# Mutating a minibinder against a GH26 domain-containing protein

The starting design was a 65-residue minibinder modelled against a GH26 domain-containing protein from leotiomyceta.

Target sequence: MLAGTGTQPTGVACKSPQTQVSEIESYISRNGMQIGRIWLDIEPTSGECNAWNIGSSANTALARQYASIIRASSYNWGVYANGNQWSDMFGSRSVDIASDLPLWAVQFDRQPGVNTVTTFMGGWTTAYAKQYWLDTTLCGGGVDLNSFLG

Starting binder: MKEYEVYTSSESFSNEEEQEKQAEEFEKNGYVVFPFKFRGKLYLIIYPEEYASLGPDLLFKLKNQ

Backbone model:
Amino acid sequence: MLAGTGTQPTGVACKSPQTQVSEIESYISRNGMQIGRIWLDIEPTSGECNAWNIGSSANTALARQYASIIRASSYNWGVYANGNQWSDMFGSRSVDIASDLPLWAVQFDRQPGVNTVTTFMGGWTTAYAKQYWLDTTLCGGGVDLNSFLG
Amino acid sequence: MKEYEVYTSSESFSNEEEQEKQAEEFEKNGYVVFPFKFRGKLYLIIYPEEYASLGPDLLFKLKNQ
């Protein structure tokens, strides 16, 4: 079984970091989308590729590849991450991969406000945004709640 | 520095009709709504009307297959 990068059980290669980034940027360009910032989701998943489950050394190398690519991009990027998941992926809460980029911190404490983030990781000491409440209801629809700096 | 709220749909919509229906409901309540479609899934990003000029922030989930 392959995880992160490599080849899936079907013999199909996992998409490289450059391919992943190029696909969303091409999608945005092709559709003429005006967006503020693209946020790279770095969180464990159950999939075969990019699931952050190939050991801390390989995960860190993969994350540094993504960071290098998005730093060089003409688009504005940031990182979406949960401080409680960082050490499992990278071996330590303190592993700094992209702290030069804005952080959209995940902290589900139902407290609005960017300044209410307390669970930092990766060398970040401030957050640009906070996702603080999942699966609530607004206007009859299911939404997640976020606070952003303006 | 001012902060603002951004709401994102918890799940994708089954079709464009349901997406549009939910977007209209938000709009009736004074929100600005950015529908988008990515990798076959339909979502909404919802801003309070006073922040409509900021443009959406897009959460990019990596392909896990």
């Amino acid at each position: 079984m392959l995880a992160g990068t490599g080849t899936q059980p079907t013999g199909v290669a996992c998409k490289s970091p450059q391919t992943q980034v190029s696909e969303i940027e091409s999608y945005i360009s092709r559709n003429g989308m005006q967006i503020g910032r693209i946020w790279l989701d770095i969180e464990p998943t159950s999939g075969e590729c990019n699931a952050w489950n190939i050991g801390s050394s390989a995960n860190t190398a993969l994350a540094r590849q993504y960071a290098s690519i998005i730093r060089a991009s003409s688009y504005n990027w940031g990182v979406y991450a949960n401080g409680n998941q960082w050490s499992d992926m990278f071996g330590s809460r303190s592993v700094d991969i992209a702290s030069d980029l804005p952080l959209w911190a995940v902290q589900f404490d139902r407290q609005p406000g960017v300044n209410t983030v307390t669970t930092f990781m990766g060398g970040w000491t401030t957050a640009y945004a906070k996702q603080y409440w999942l699966d609530t209801t607004l206007c009859g629809g299911g939404v997640d709640l976020n606070s952003f700096l303006g | 520095m001012k902060e603002y709220e951004v709401y994102t749909s918890s799940e994708s919509f089954s079709n464009e009709e349901e997406q549009e229906k939910q977007a209209e409901e938000f709009e009736k309540n004074g929100y600005v709504v950015f529908p988008f479609k990515f990798r076959g899934k339909l979502y909404l990003i919802i801003y309070p009307e006073e922040y409509a000029s900021l443009g959406p922030d897009l959460l990019f989930k990596l392909k896990n297959q």

The binder held on mainly through two strands. Its first strand paired with the target's backbone from D144 to F148, with binder S10 anchoring one end at target D135 and D144. Binder residues 58 to 60 paired with the target strand from R37 to D41, while the binder's helix lay against target L138 and C139. All structures and binding effects here are predictions, not measurements, and may be mistaken.

## N64K

N64K, near the binder's C-terminus, was predicted to bind better and became the parent sequence. Asparagine had grazed target C49, and lysine only grazed T45, so direct contacts did not explain the gain. Elsewhere, binder F26 reached target V143 and binder F38 reached M33. The binder's last strand also sat differently in this parent, with L62 taking over target I24 and W77 from F60.

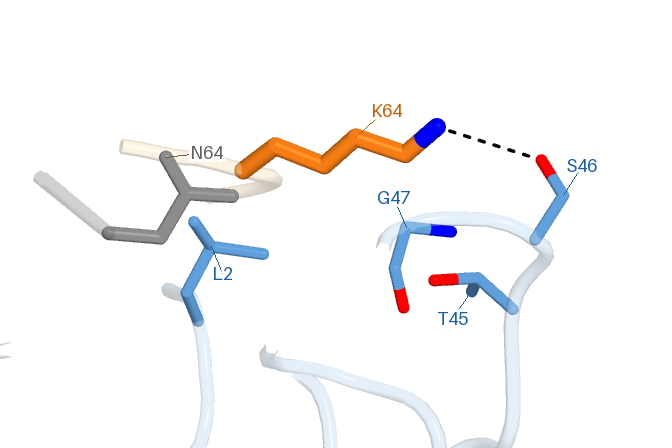
N64K near target T45, S46 and G47, with the old binder laid onto the new pose (old side chain gray, new one orange, target residues blue). In every panel, a dashed line is a polar contact in that particular model; only those that persist from model to model count as bonds in the text.

## Y7H + Q22N + K64Y

Computed binding fell sharply with Y7H + Q22N + K64Y. Histidine kept the tyrosine's contacts with target L138 and L145, though it is a more polar partner for leucines. The shorter N22 lost the helix's hydrogen bond to the target C139 backbone, and Y64 found no lasting partner. Binder S10 also lost bonds to target V143 and D144. No single mutation could be blamed.

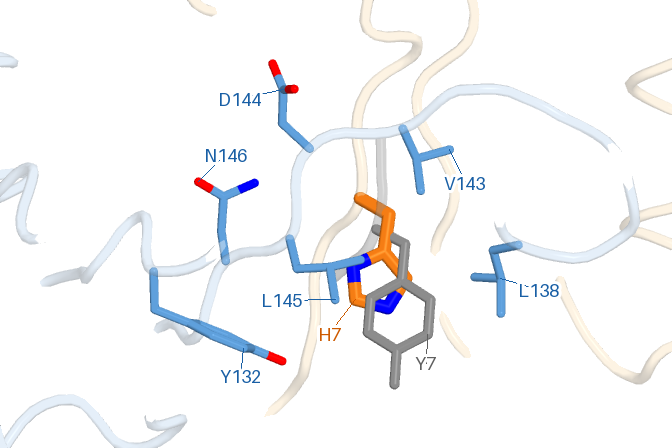
Y7H beside target L138, V143 and L145.

## G55K

G55K left predicted binding about the same. Neither glycine nor lysine engaged the target consistently from this binder loop, and the mutant was not kept.

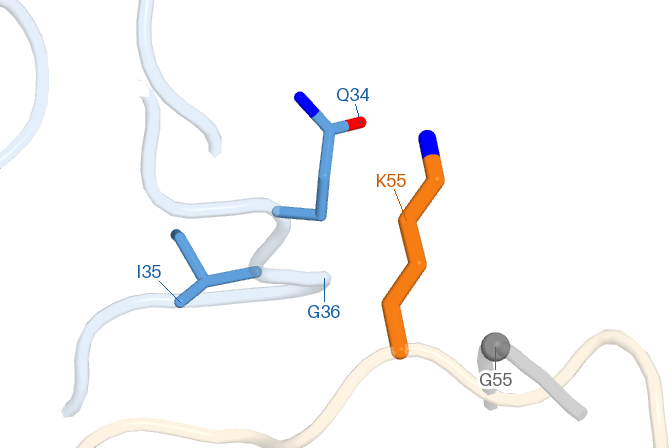
G55K near target Q34, I35 and G36.

## L62P

L62P was computed to be unfavorable. The binder's leucine had rested against target I24 and W77, whereas proline only brushed D41. Proline has less reach and restricts the backbone, so it probably could not cover that hydrophobic patch.

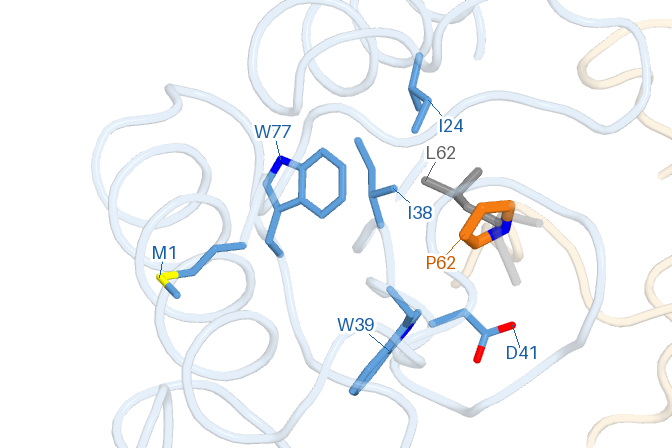
L62P with target I24, D41 and W77.

## K37E

K37E, in the binder's second strand, made no clear difference to computed binding. Lysine had skimmed target Y27 and M33, and glutamate accepted a hydrogen bond from Y27. Binder L58 meanwhile lost a backbone bond to target G36, and the parent sequence stayed.

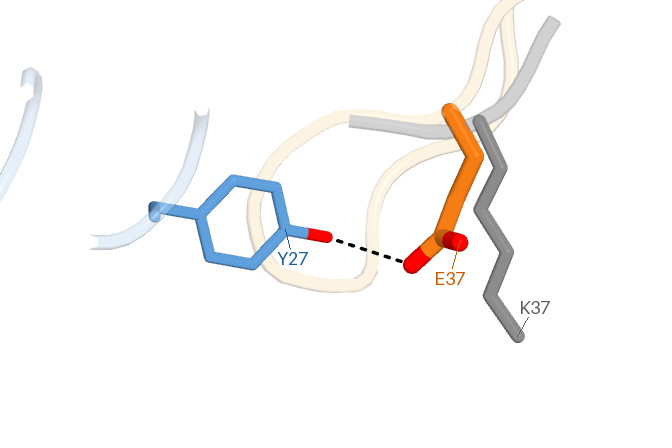
K37E beside target Y27.

## Q65S

Q65S scored level with the parent sequence in the prediction and was set aside. The binder's terminal glutamine had only glancing contact with target Q20 and C49, so serine apparently had little to lose by letting go.

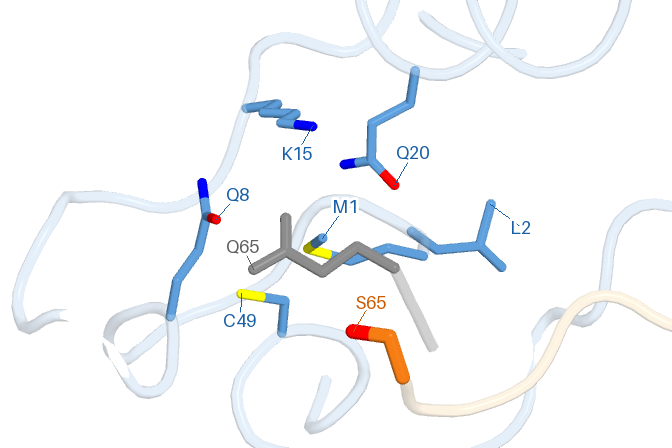
Q65S near target K15, Q20 and C49.

## Y4W

Y4W was computed to be neutral and was not carried forward. Tryptophan kept the first strand's backbone pairing with target F148 but gave up the tyrosine's packing against F148, L149 and G150. The pairing may have mattered more than the ring's fit.

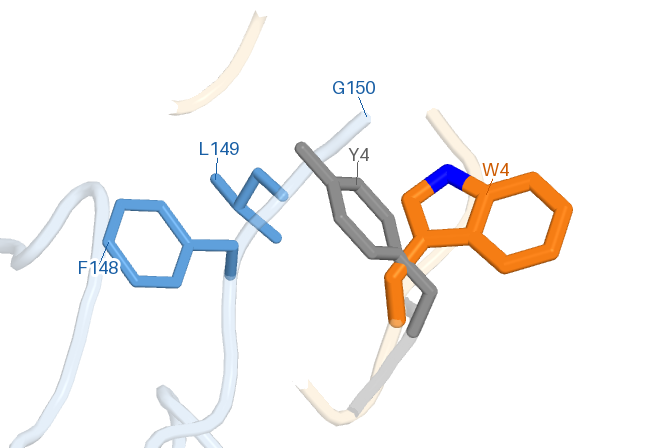
Y4W with target F148, L149 and G150.

## K63H

K63H was predicted to destabilize the complex. The binder's lysine had been in marginal contact with target D41, and histidine made no regular contact. Losing a positive charge near that aspartate may have mattered, but the binder also moved, and its R39 lost a backbone bond to target Y27.

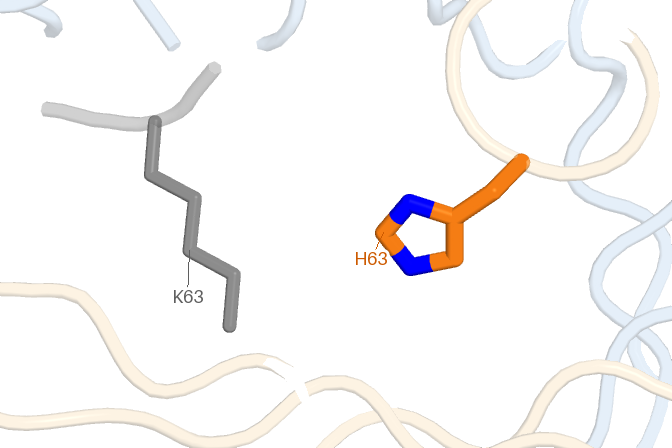
K63H with the old binder laid onto the new pose and no target residue close enough to be drawn.

## Y7I

Computed binding went down with Y7I. Isoleucine, a good strand former, kept the contacts with target L138 and L145 and added V143, so the local packing did not account for the drop. Farther away, binder F38 lost target M33 and binder R39 lost its packing against Y27.

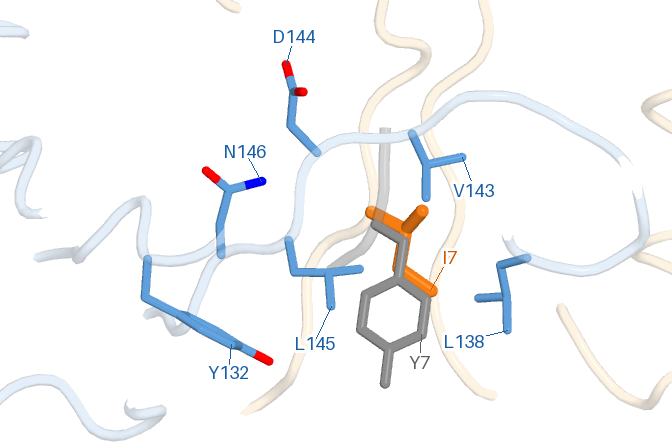
Y7I among target L138, V143 and L145.

## S9K + L59E + L62F

S9K + L59E + L62F was predicted to bind far worse. Individual contacts looked promising: binder K9 bonded to the target G142 backbone, and F62 added I38 and L40 to the leucine's partners while pairing with W39 and D41. However, E59, though hydrogen-bonded to target W39, put a charge where leucine had lain against R37, W39 and F148. Binder S10 also lost bonds to target V143 and D144. Either change could have outweighed the gains.

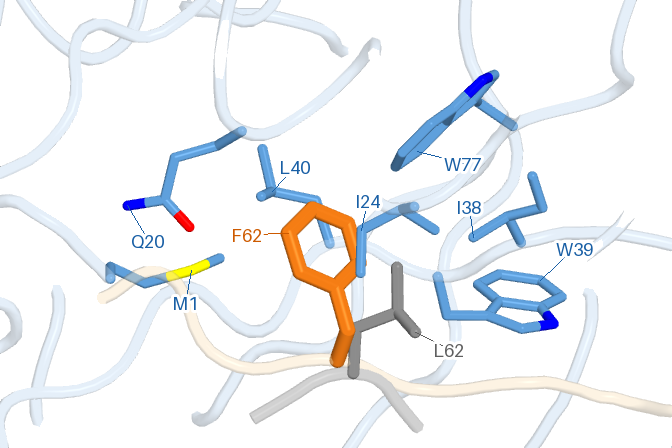
L62F among target I24, I38, L40 and W77.

## S10P + F38V + L59I

The mutant S10P + F38V + L59I scored below the parent sequence in predicted binding. Proline, lacking both a hydroxyl and a backbone NH, stayed against target G142 and V143 but made none of the serine's hydrogen bonds. Valine lost the phenylalanine's hold on target I24, Y27 and M33, and I59 kept only a faint contact with F148. Each mutation removed something, so their shares were unclear.

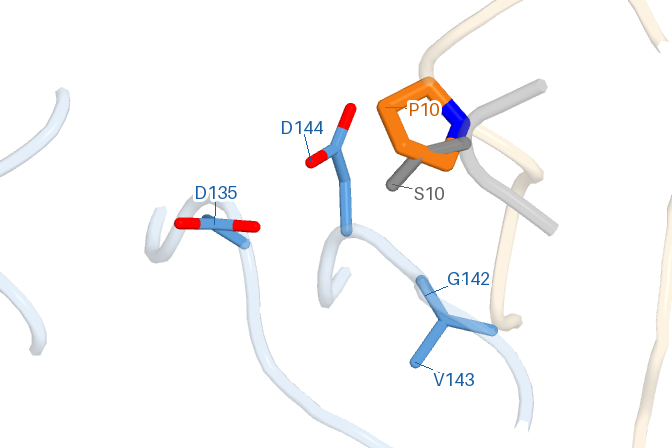
S10P with target D135, G142, V143 and D144.

## S10G + Y31A + D57K

S10G + Y31A + D57K was computed to be strongly unfavorable. Glycine gave up the serine's bonding network around target D135 and D144, and alanine no longer reached C139 as the tyrosine had. Binder residue 57 merely traded a weak contact with target G36 for one with Q34. The lost network was a plausible cause, but was not tested alone.

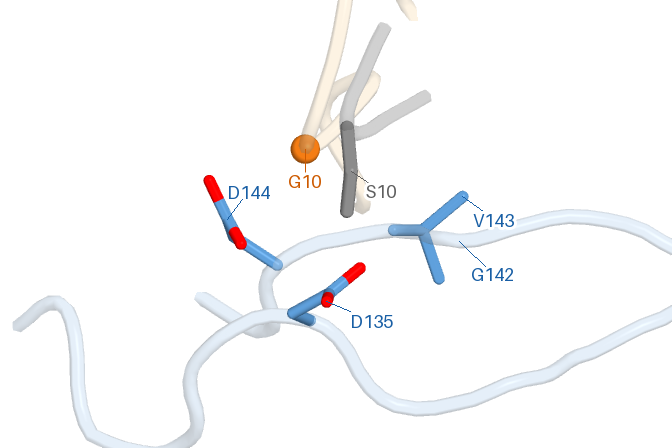
S10G with target D135, G142, V143 and D144.

## F60I

With F60I, computed binding hardly moved, and the parent sequence was retained. The binder's phenylalanine had lain against target M33 and I35 and paired with the W39 backbone; isoleucine only skirted R37 and W39. The contacts did not explain why this loss was tolerated.

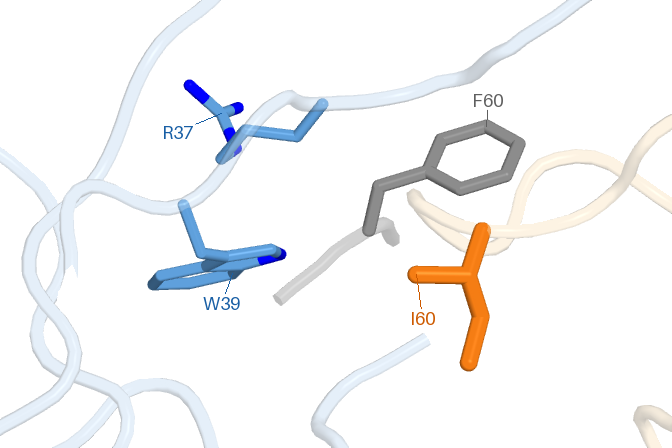
F60I near target R37 and W39, with the old binder laid onto the new pose.

## Y4N + E5T + D57S

Y4N + E5T + D57S was predicted to destabilize the complex severely. Binder N4 kept the backbone pairing with target F148 but lost the ring's packing, and the short T5 lost the glutamate's hydrogen bonds to Y132 and S147. S57 gave up only a slight contact. Binder S10 also let go of target D144, suggesting a weakening along the whole first strand.

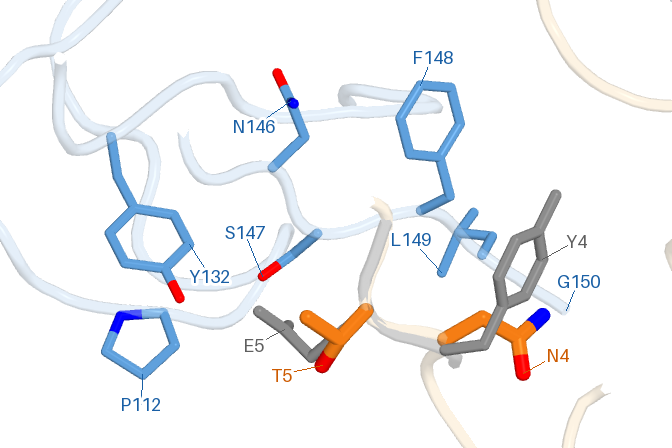
Y4N and E5T along target Y132, S147, F148, L149 and G150.

## Y7I + L54K + G55K

Computed binding went up with Y7I + L54K + G55K, and this mutant became the parent sequence. Isoleucine again added target V143 to L138 and L145. Two previously unengaged loop positions now reached the target, K54 lightly at G150 and K55 against Q34 and I35. The binder settled differently, with its F60 back against target I24 and W77.

On their own, Y7I had been predicted to be unfavorable and G55K neutral. The gain therefore probably came from L54K or from the combination, but L54K was never tested separately.

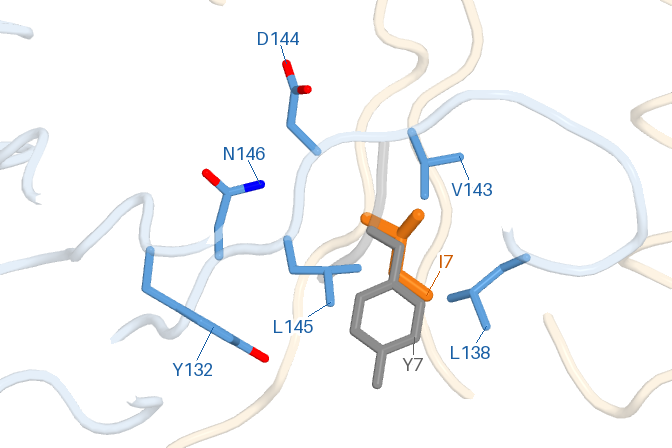
Y7I with target L138, V143 and L145.

## F60L

F60L was predicted to bind worse. The binder's phenylalanine now sat among target Q20, I24, L40 and W77, pairing with the backbone at W39 and D41. Leucine kept I24 and W77 and added I38, but lost Q20, L40 and the D41 pairing. Binder L62 and K63 also lost target Q20. The ring seemed to matter in this pocket, unlike in the earlier pose, where F60 lay elsewhere and isoleucine was tolerated.

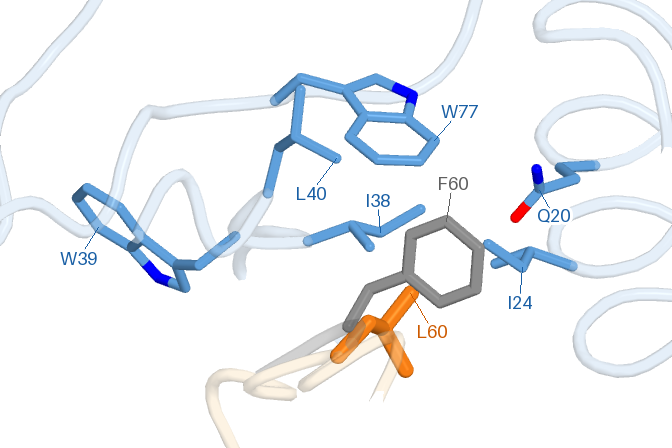
F60L among target Q20, I24, L40 and W77.

## T8N

T8N was computed to be favorable and was adopted into the parent sequence. Like threonine, asparagine paired with the target D144 backbone and hydrogen-bonded to N146, so the local contacts offered no clear reason. Elsewhere, binder K54 settled against target G150, while binder E5 lost its bond to S147.

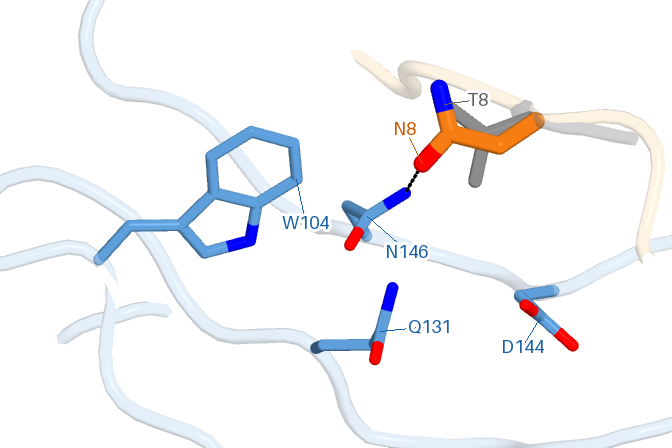
T8N with target W104, Q131, D144 and N146.

## L58I

L58I lowered computed binding. Backbone pairing with target R37 and W39 survived, but the side chain switched from target I28 to I35. Isoleucine branches closer to the backbone and may have been the wrong shape to reach I28. Binder R39 also lost its bond to target Q20, and new bonds from binder N8 did not appear to compensate.

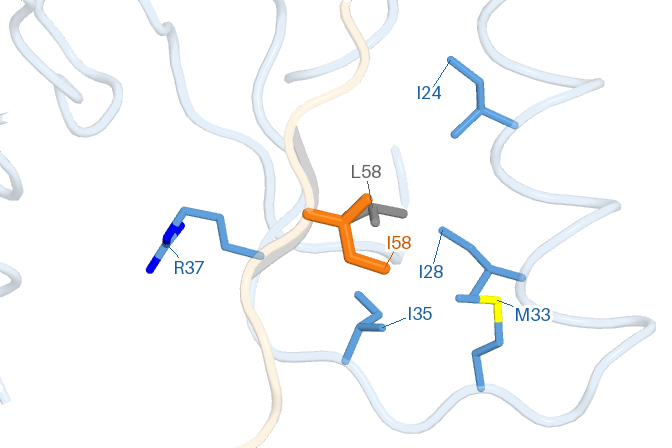
L58I with target I24, I28, I35 and R37.

## S10H

S10H produced no real change in predicted binding and was not kept. Histidine preserved the backbone pairing with target G142, exchanged hydrogen bonds to D135 and V143 for one to D144, and spread against L134 and D135. A larger polar residue could apparently stand in for serine.

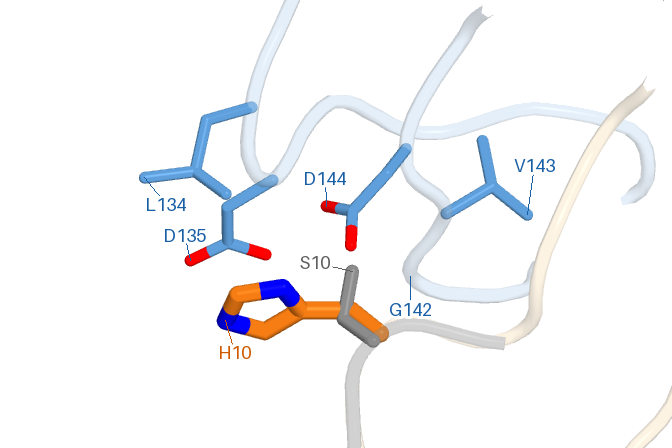
S10H with target L134, D135, G142, V143 and D144.

## What this target wants from a binder

The best design carried Y7I + T8N + L54K + G55K + N64K. It was predicted to bind far better than the starting design, with a confidently modelled interface.

Final binder: MKEYEVINSSESFSNEEEQEKQAEEFEKNGYVVFPFKFRGKLYLIIYPEEYASKKPDLLFKLKKQ

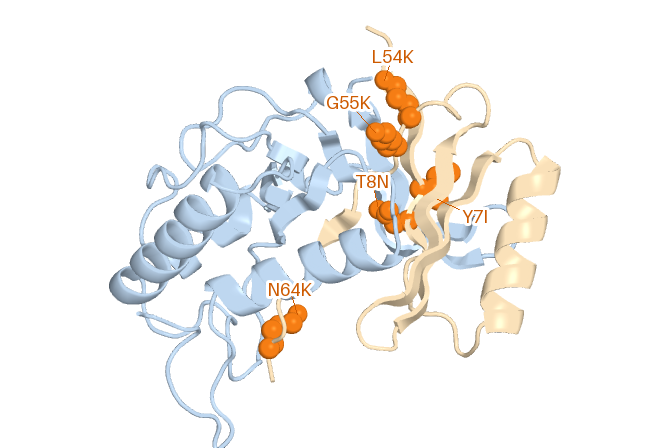
The final complex, with the target pale blue, the binder pale orange and the side chains that differ from the start as orange spheres.

The predictions favored a binder that paired with both target strands, at D144 to F148 and at R37 to D41. Along the first, they favored an aromatic residue at binder position 4, a hydrophobic one at 7 facing target L138, V143 and L145, and asparagine at 8. Position 10 suited a hydrogen-bonding side chain, serine or histidine, near the target's aspartates.

Along the second, they favored leucine at binder position 58 against target I28, phenylalanine at 60 against I24 and W77, and leucines at 59 and 62. Binder F26 and F38 added hydrophobic cover on either side. Lysines suited loop positions 54, 55, 63 and 64, although the support for 54 and 55 came only in combination with Y7I.

The predictions argued against isoleucine at binder position 58, leucine at 60, proline at 62 and histidine at 63. Less certainly, because they came in combined mutants, they disfavored proline or glycine at 10, a negative charge at 59 and smaller side chains at 4, 5 and 38. Extra contacts alone did not ensure better computed binding, and a mutation had to be judged in the pose and sequence around it.